Engineer: The target is a DUF5615 domain-containing protein from unclassified Cenarchaeum.

Target sequence: MGTSVLVDAQTKGWGTDNEEQIRQAYTDVKYVGESPNLPSDSSDHVIASYCLDNDCDLLTQDKKAYTPWLDQGVDKVHISIFSRGKQTIYLVQKA

Starting minibinder sequence: SSPPVRALYIIFLLNLAKTPKGAYKILKVLEERIKKNGGSSLMKEALESIKEQIKKNFGGKKPEKVTKEEEEEIHEFISDIEAAD

Analyst: Every structure and binding outcome here is a computational prediction, and none comes from an assay.

Engineer: Take P4E with F77Y. Binder Pro4 rests on target Ala25 and Tyr26, and binder Phe77 on target Arg84. Does predicted binding drop?

Analyst: Yes, it drops, and no reliable pose emerges. Added charge or polarity may suit these packing sites poorly, but the mutations can't be separated. The starting design remains the parent.

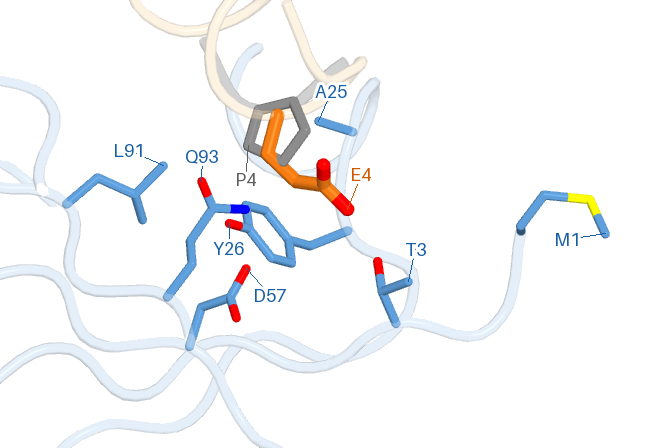
P4E near target Ala25 and Tyr26, with the old side chain gray, the new one orange and target residues blue. In every panel, a dashed line is a polar contact in that particular model; the text counts only contacts that most of the models share.

Engineer: K25F, E52K and E76D change binder residues with no steady target contact. What is the predicted effect?

Analyst: Improvement. Asp76 grazes target Arg84, and binder Phe12 gains contact with target Gln87. An acid suits arginine, though such small changes explain little. This becomes the parent.

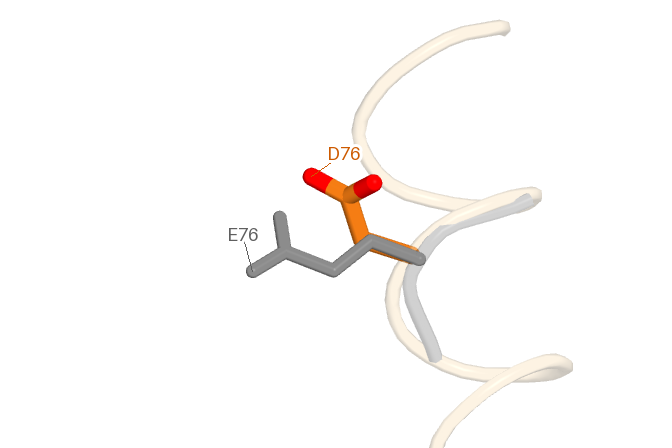
E76D, with no target residue near enough to draw.

Engineer: Next come P3L and G59P, both in loops. Pro3 touches target Ala25, and Gly59 has no lasting contact. Is the target predicted to be bound less tightly?

Analyst: No, more tightly, so both carry forward. Leu3 still meets target Ala25, and Pro59 stays off the interface. Leucine may cover the alanine better, or proline may stiffen its loop.

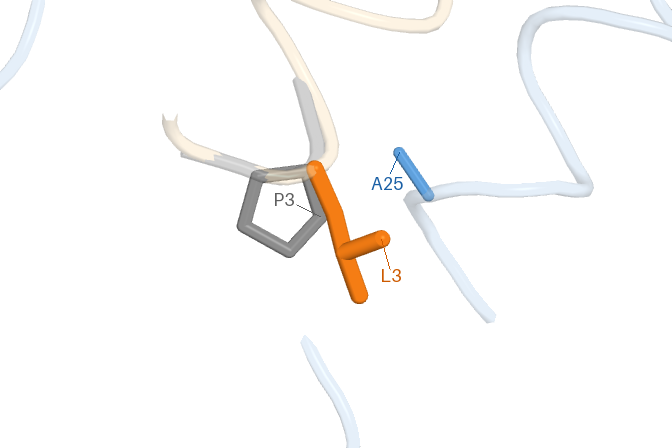
P3L beside target Ala25.

Engineer: Judge L16M with E64G, where neither old residue steadily touches the target. Does modelled binding fall?

Analyst: No, it climbs, making this the parent. Met16 just reaches target Arg84, and Gly64 makes no stable contact. The contacts don't really account for the gain.

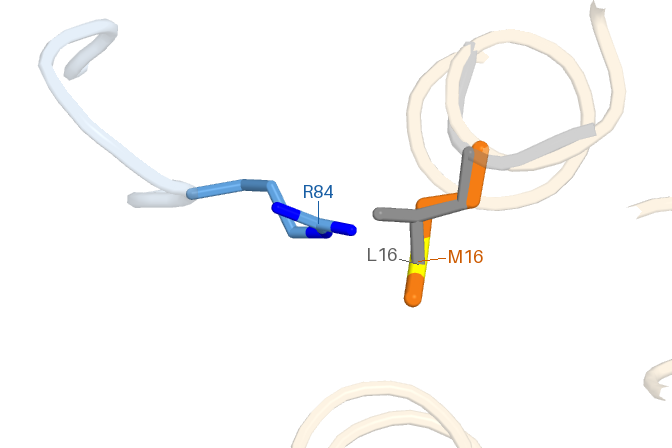
L16M near target Arg84.

Engineer: Now A7I and Y9L. Ala7 brushes target Gln21 and Ala25, while Tyr9 lies against target Phe82. A verdict on the prediction?

Analyst: Decline, so the parent stays. Ile7 contacts target Gln21, Gln24 and Ala25, and Leu9 keeps Phe82. However, binder Leu8 loses target Leu91, and binder Phe12 loses target Gln87. Leucine may be a poor substitute for an aromatic ring here.

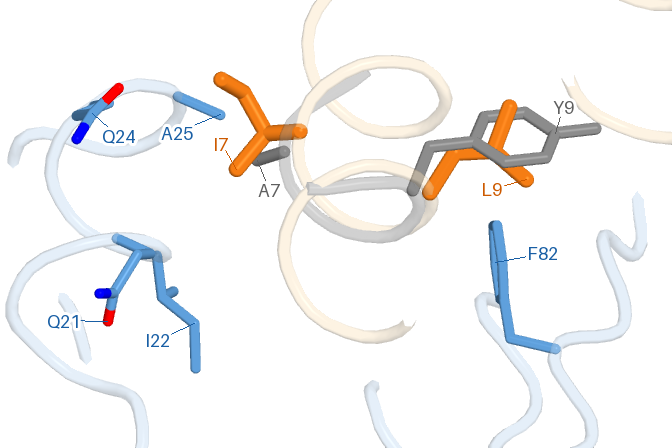
A7I and Y9L with target Gln21, Gln24, Ala25 and Phe82.

Engineer: Pair A7I instead with Q53H, at a position without steady contact. Should we expect a looser hold?

Analyst: No, about equally tight in the model, and the parent is kept. Ile7 makes the same added contacts without evident benefit. That points to Y9L as the likelier cause of the previous decline.

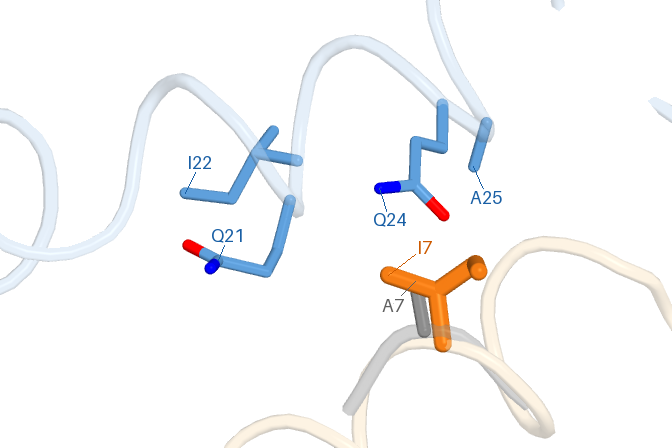
A7I facing target Gln21, Gln24 and Ala25.

Engineer: Consider L3M with A7G. Leu3 leans on target Ala25, which Ala7 also skims. Does computed binding drop?

Analyst: Yes, it drops, and neither is kept. Both positions lose contact and the pose shifts, moving binder Leu8 from target Trp14, Leu59 and Leu91 to Ile22 and Ala25. Glycine may also destabilize the binder's first helix.

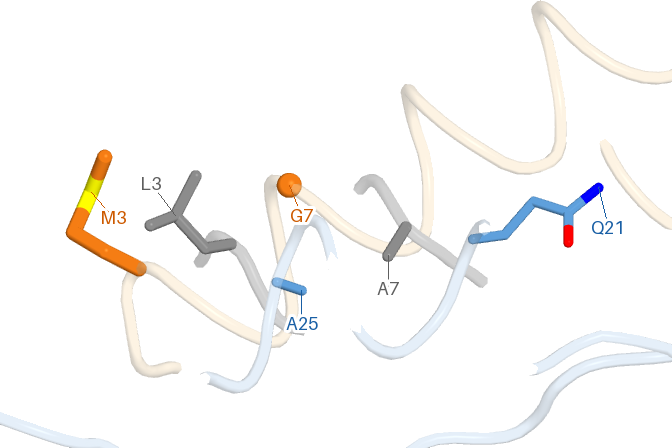
L3M and A7G near target Gln21 and Ala25.

Engineer: Combine A7I, L13P and H75N. Of the old residues, only Ala7 touches the target, and lightly. Sum up the prediction.

Analyst: A steep decline, with no dependable pose, so the mutant is dropped. Since Ile7 is tolerated elsewhere, I suspect Pro13. Proline lacks the backbone amide hydrogen a helix needs, and this helix carries most of the interface.

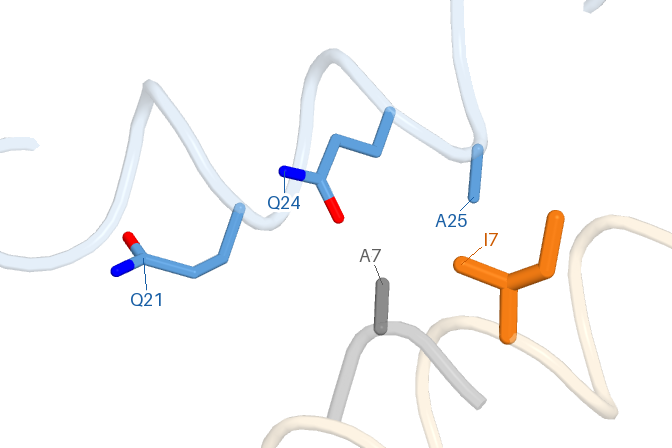
A7I beside target Gln21, Gln24 and Ala25.

Engineer: What about P4S, L8P and I11H? On the target, Pro4 meets Ala25 and Tyr26; Leu8 meets Trp14, Leu59, Phe82 and Leu91; and Ile11 meets Trp14, Asn18 and Gln21. Is weaker binding predicted?

Analyst: Yes, far weaker, with no credible pose. Pro8 plausibly both removes a hydrophobic anchor and distorts the helix, though the other mutations may contribute. The parent stands.

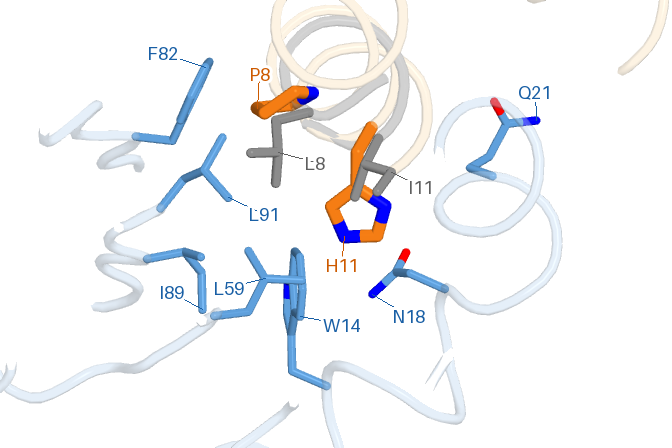
L8P and I11H laid onto the parent's pose, near target Trp14, Leu59, Phe82 and Leu91.

Engineer: Judge A7I with T67S, which alters a loop residue lacking steady contact. Does predicted binding slip?

Analyst: No, it holds about steady, and the parent is unchanged. Ile7 again meets target Gln21, Gln24 and Ala25, and binder Glu73 gains a hydrogen bond to the backbone of target Gly85. More contacts need not mean a better design.

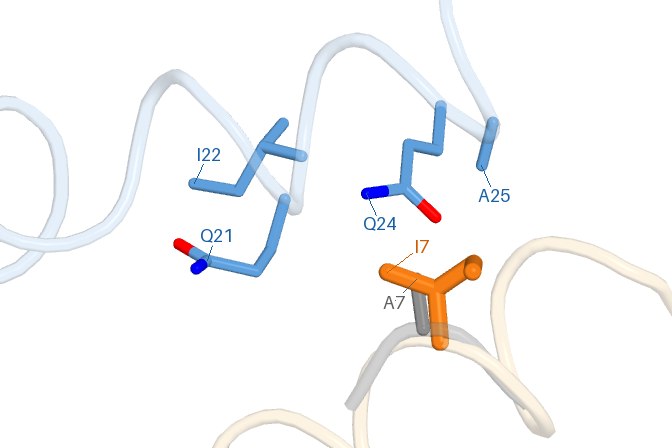
A7I alongside target Gln21, Ile22, Gln24 and Ala25.

Engineer: Next, P4L and I11M. Pro4 sits on target Ala25 and Tyr26, and Ile11 on target Trp14, Asn18 and Gln21. What is the modelled consequence?

Analyst: Essentially none, so the parent stays. Leu4 keeps proline's partners, while Met11 lies on target Gln21 and Gln24. The pose shifts: binder Leu8 trades target Trp14 and Leu59 for Ala25, and binder Tyr9 hydrogen-bonds to the backbone of target Ile81. Gains and losses may cancel.

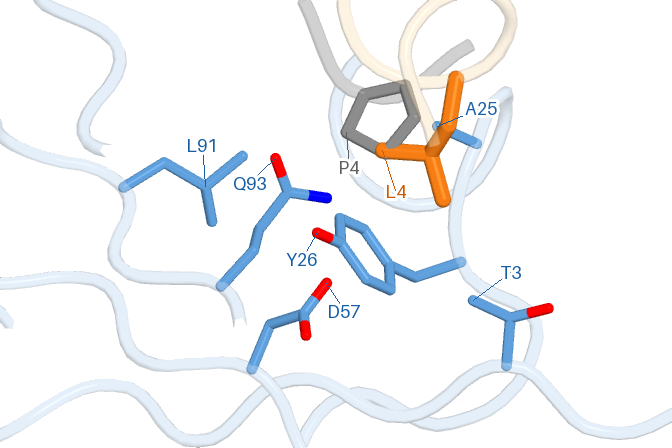
P4L near target Ala25 and Tyr26.

Engineer: L3V and Y9K replace the leucine on target Ala25 and the tyrosine on target Phe82. Is the predicted grip looser?

Analyst: Yes, much looser, and the mutant is discarded. Val3 keeps its contact, but Lys9 hardly reaches target Phe82, and binder Phe12 loses target Gln87. As with Y9L, losing the ring is the likely problem.

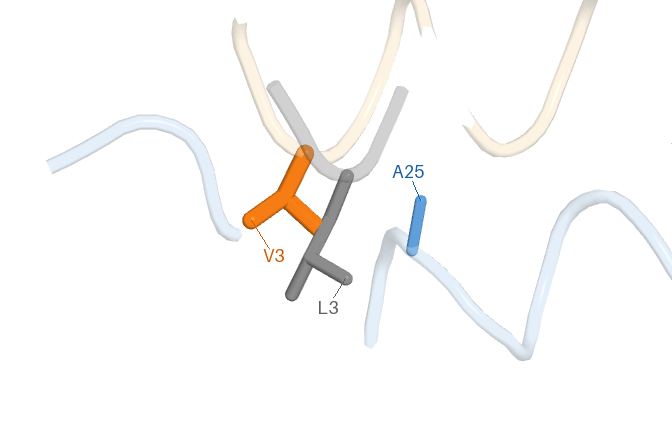
L3V next to target Ala25.

Engineer: Take V5F, I11S and E73Q. Val5 now just brushes target Ser80, Phe82 and Leu91. Ile11 covers target Trp14, Asn18 and Gln21, and Glu73 rests on target Arg84. Does computed binding drop?

Analyst: No, it climbs, and this becomes the parent. Phe5 lies against target His78. Ser11 touches target Gln21 and Gln24, hydrogen-bonding to Gln21's backbone, and Gln73 grazes target Gly85. The pose shifts, taking binder Leu8 off target Trp14 and Leu59 and onto Ile22 and Ala25, while binder Leu3 loses its contact. A larger ring and a small hydrogen-bond donor may together seat the helix better.

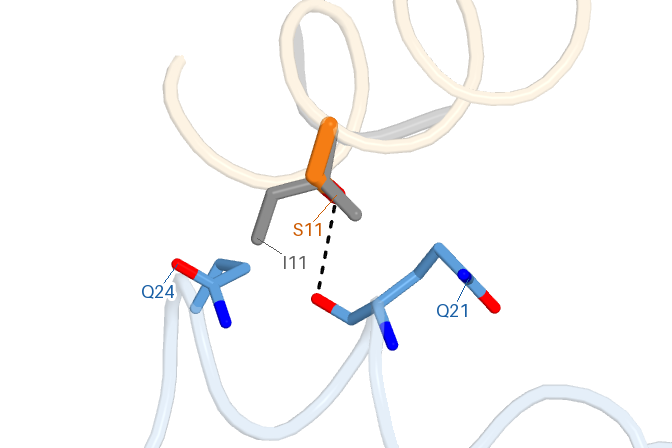
I11S with target Gln21 and Gln24, the old binder laid onto the new pose.

Engineer: Now F5Y, A7W and N15F. Phe5 contacts target His78, Ala7 contacts target Ala25, and Asn15 hydrogen-bonds to target Gln21. A verdict on the prediction?

Analyst: Decline, so none is kept. Tyr5 retains target His78, and Trp7 reaches target Met1 as well as Ala25. Phe15 still touches target Gln21 but cannot form that hydrogen bond, a loss the added bulk may not repay.

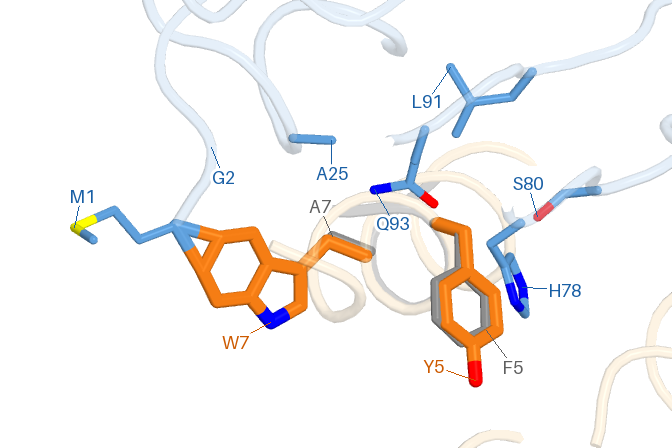
F5Y and A7W near target Met1, Ala25 and His78.

Engineer: Consider A7N, D76R and D80E. Ala7 touches target Ala25, and Asp76 skims target Ser83. Binder Asp80 lies along target Ile81, Phe82 and Ser83, hydrogen-bonding to that serine's side chain and backbone. Is looser binding expected?

Analyst: Yes, the prediction is far weaker, and the parent stays. In a different pose, Glu80 forms a salt bridge with target Arg84, Asn7 grazes target Ser80 and Ile81, and Arg76 grazes target Glu20. The salt bridge apparently cannot make up for the lost arrangement.

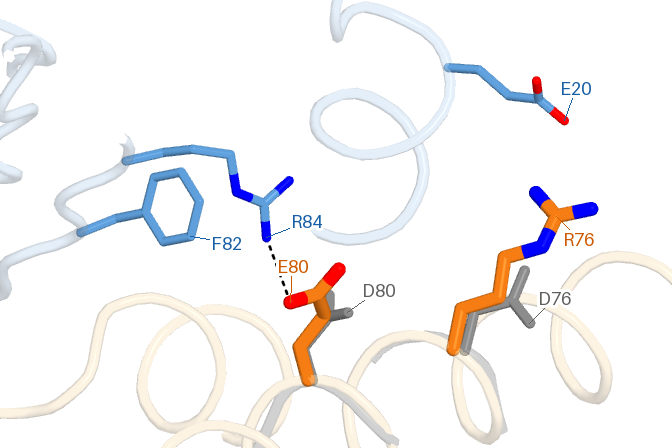
D80E and D76R with target Glu20, Phe82 and Arg84, the old binder laid onto the new pose.

Engineer: Judge S11I with D80E. The old residues hydrogen-bond to target Gln21 and Ser83, respectively. Does modelled binding fall?

Analyst: Yes, sharply, leaving no trustworthy pose or reason to change parent. Isoleucine has no hydroxyl, and glutamate may be too long for aspartate's hydrogen bonds. Either could be responsible.

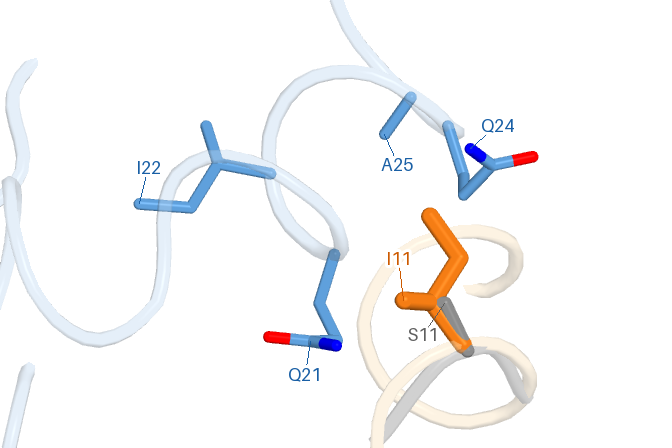
S11I laid onto the parent's pose, beside target Gln21 and Gln24.

Engineer: Then L8I, Y9I and F12Y. On the target, Leu8 contacts Ile22, Ala25, Tyr26 and Phe82. Tyr9 lines Ser80 through Phe82, hydrogen-bonding to Ile81's backbone. Phe12 contacts Trp14, Asn18, Gln21, Phe82 and Arg84. What is the predicted result?

Analyst: A large decline with no convincing pose, so the parent stands. These mild-looking swaps change Leu8's shape, remove Tyr9's ring and put a hydroxyl in a crowded site. Their effects can't be untangled.

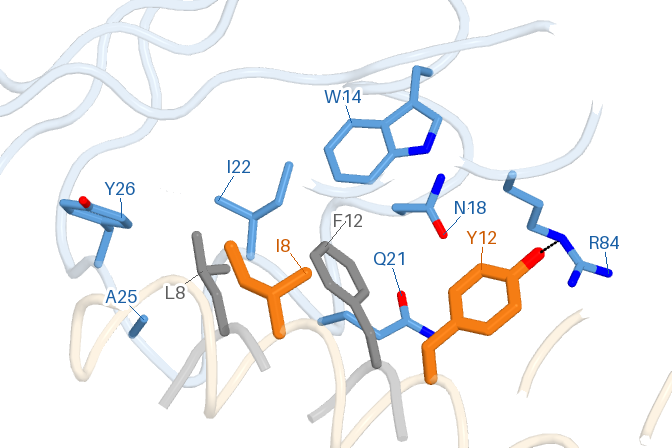
L8I and F12Y among target Trp14, Asn18, Ile22 and Tyr26.

Engineer: F5L, Y9P and F12Y alter those same Tyr9 and Phe12 sites, plus the ring against target His78. Is the target predicted to be held less tightly?

Analyst: Yes, far less, and no pose is reliable. Pro9 probably disrupts the helix besides removing the ring, and F12Y isn't tested alone. Nothing carries forward.

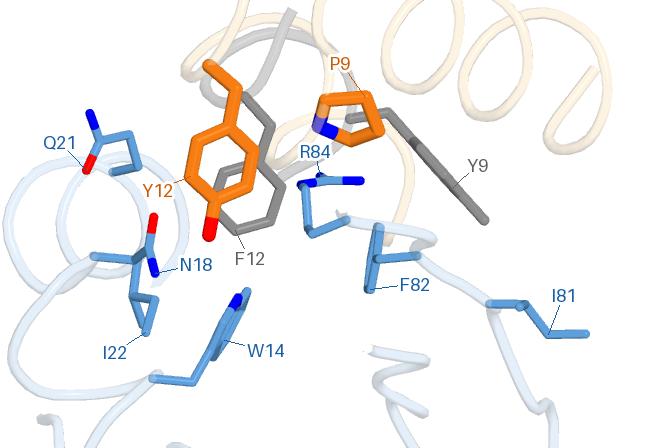
F12Y and Y9P near target Trp14, Ile81, Phe82 and Arg84.

Engineer: F5V and S11I restore the starting residues where Phe5 meets target His78 and Ser11 bonds to target Gln21. Does predicted binding drop?

Analyst: Yes, heavily. Val5 only brushes the target around Phe82, while Ile11 returns to target Trp14, Asn18 and Gln21, and binder Leu8 to target Trp14 and Leu59. Gln73 is still present, so the earlier gain seems to require Phe5, Ser11 or both. The parent stays.

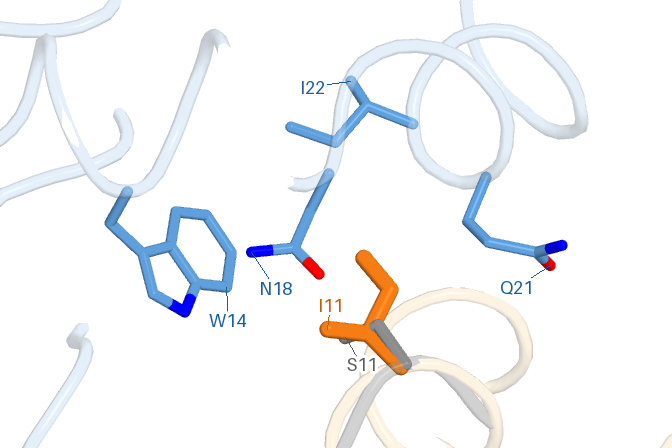
S11I with target Trp14, Asn18 and Gln21, the old binder laid onto the new pose.

Engineer: Which design is best overall, and what does this target want?

Analyst: The best carries P3L, V5F, I11S, L16M, K25F, E52K, G59P, E64G, E73Q and E76D. It is predicted to bind far better than the start, with a confidently modelled interface.

Final sequence: SSLPFRALYISFLLNMAKTPKGAYFILKVLEERIKKNGGSSLMKEALESIKKQIKKNFPGKKPGKVTKEEEEQIHDFISDIEAAD

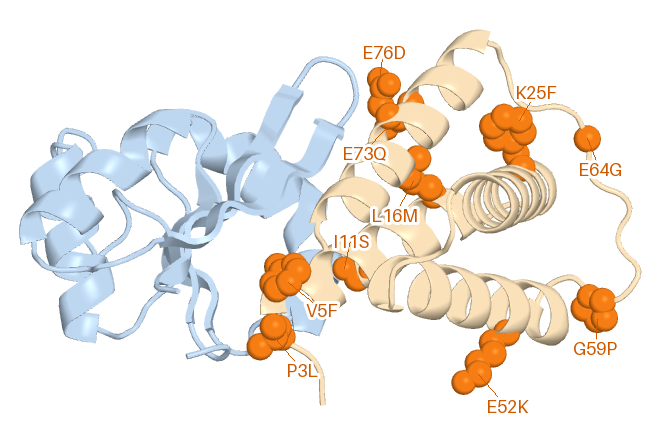
The final complex, with the target pale blue, the binder pale orange and changed side chains as orange spheres.

Analyst: The predictions favor an intact first helix with a hydrophobic center: Leu8 against target Ile22, Ala25, Tyr26 and Phe82, and Phe12 between target Trp14 and Arg84. They favor aromatic rings in Phe5, beside target His78, and Tyr9, along target Ser80 through Phe82. Small polar Ser11 and Asn15 supply hydrogen bonds to target Gln21. Nonpolar Pro4 and Ala7 cover target Tyr26 and Ala25, with no evident reward for enlargement. From the fourth helix, Phe77 covers target Phe82 and Arg84, and the short acid Asp80 bonds to target Ser83.

Although the mutations come in groups, the predictions argue against proline inside the first helix, losing Tyr9's ring, lengthening Asp80, and reverting Phe5 and Ser11 together.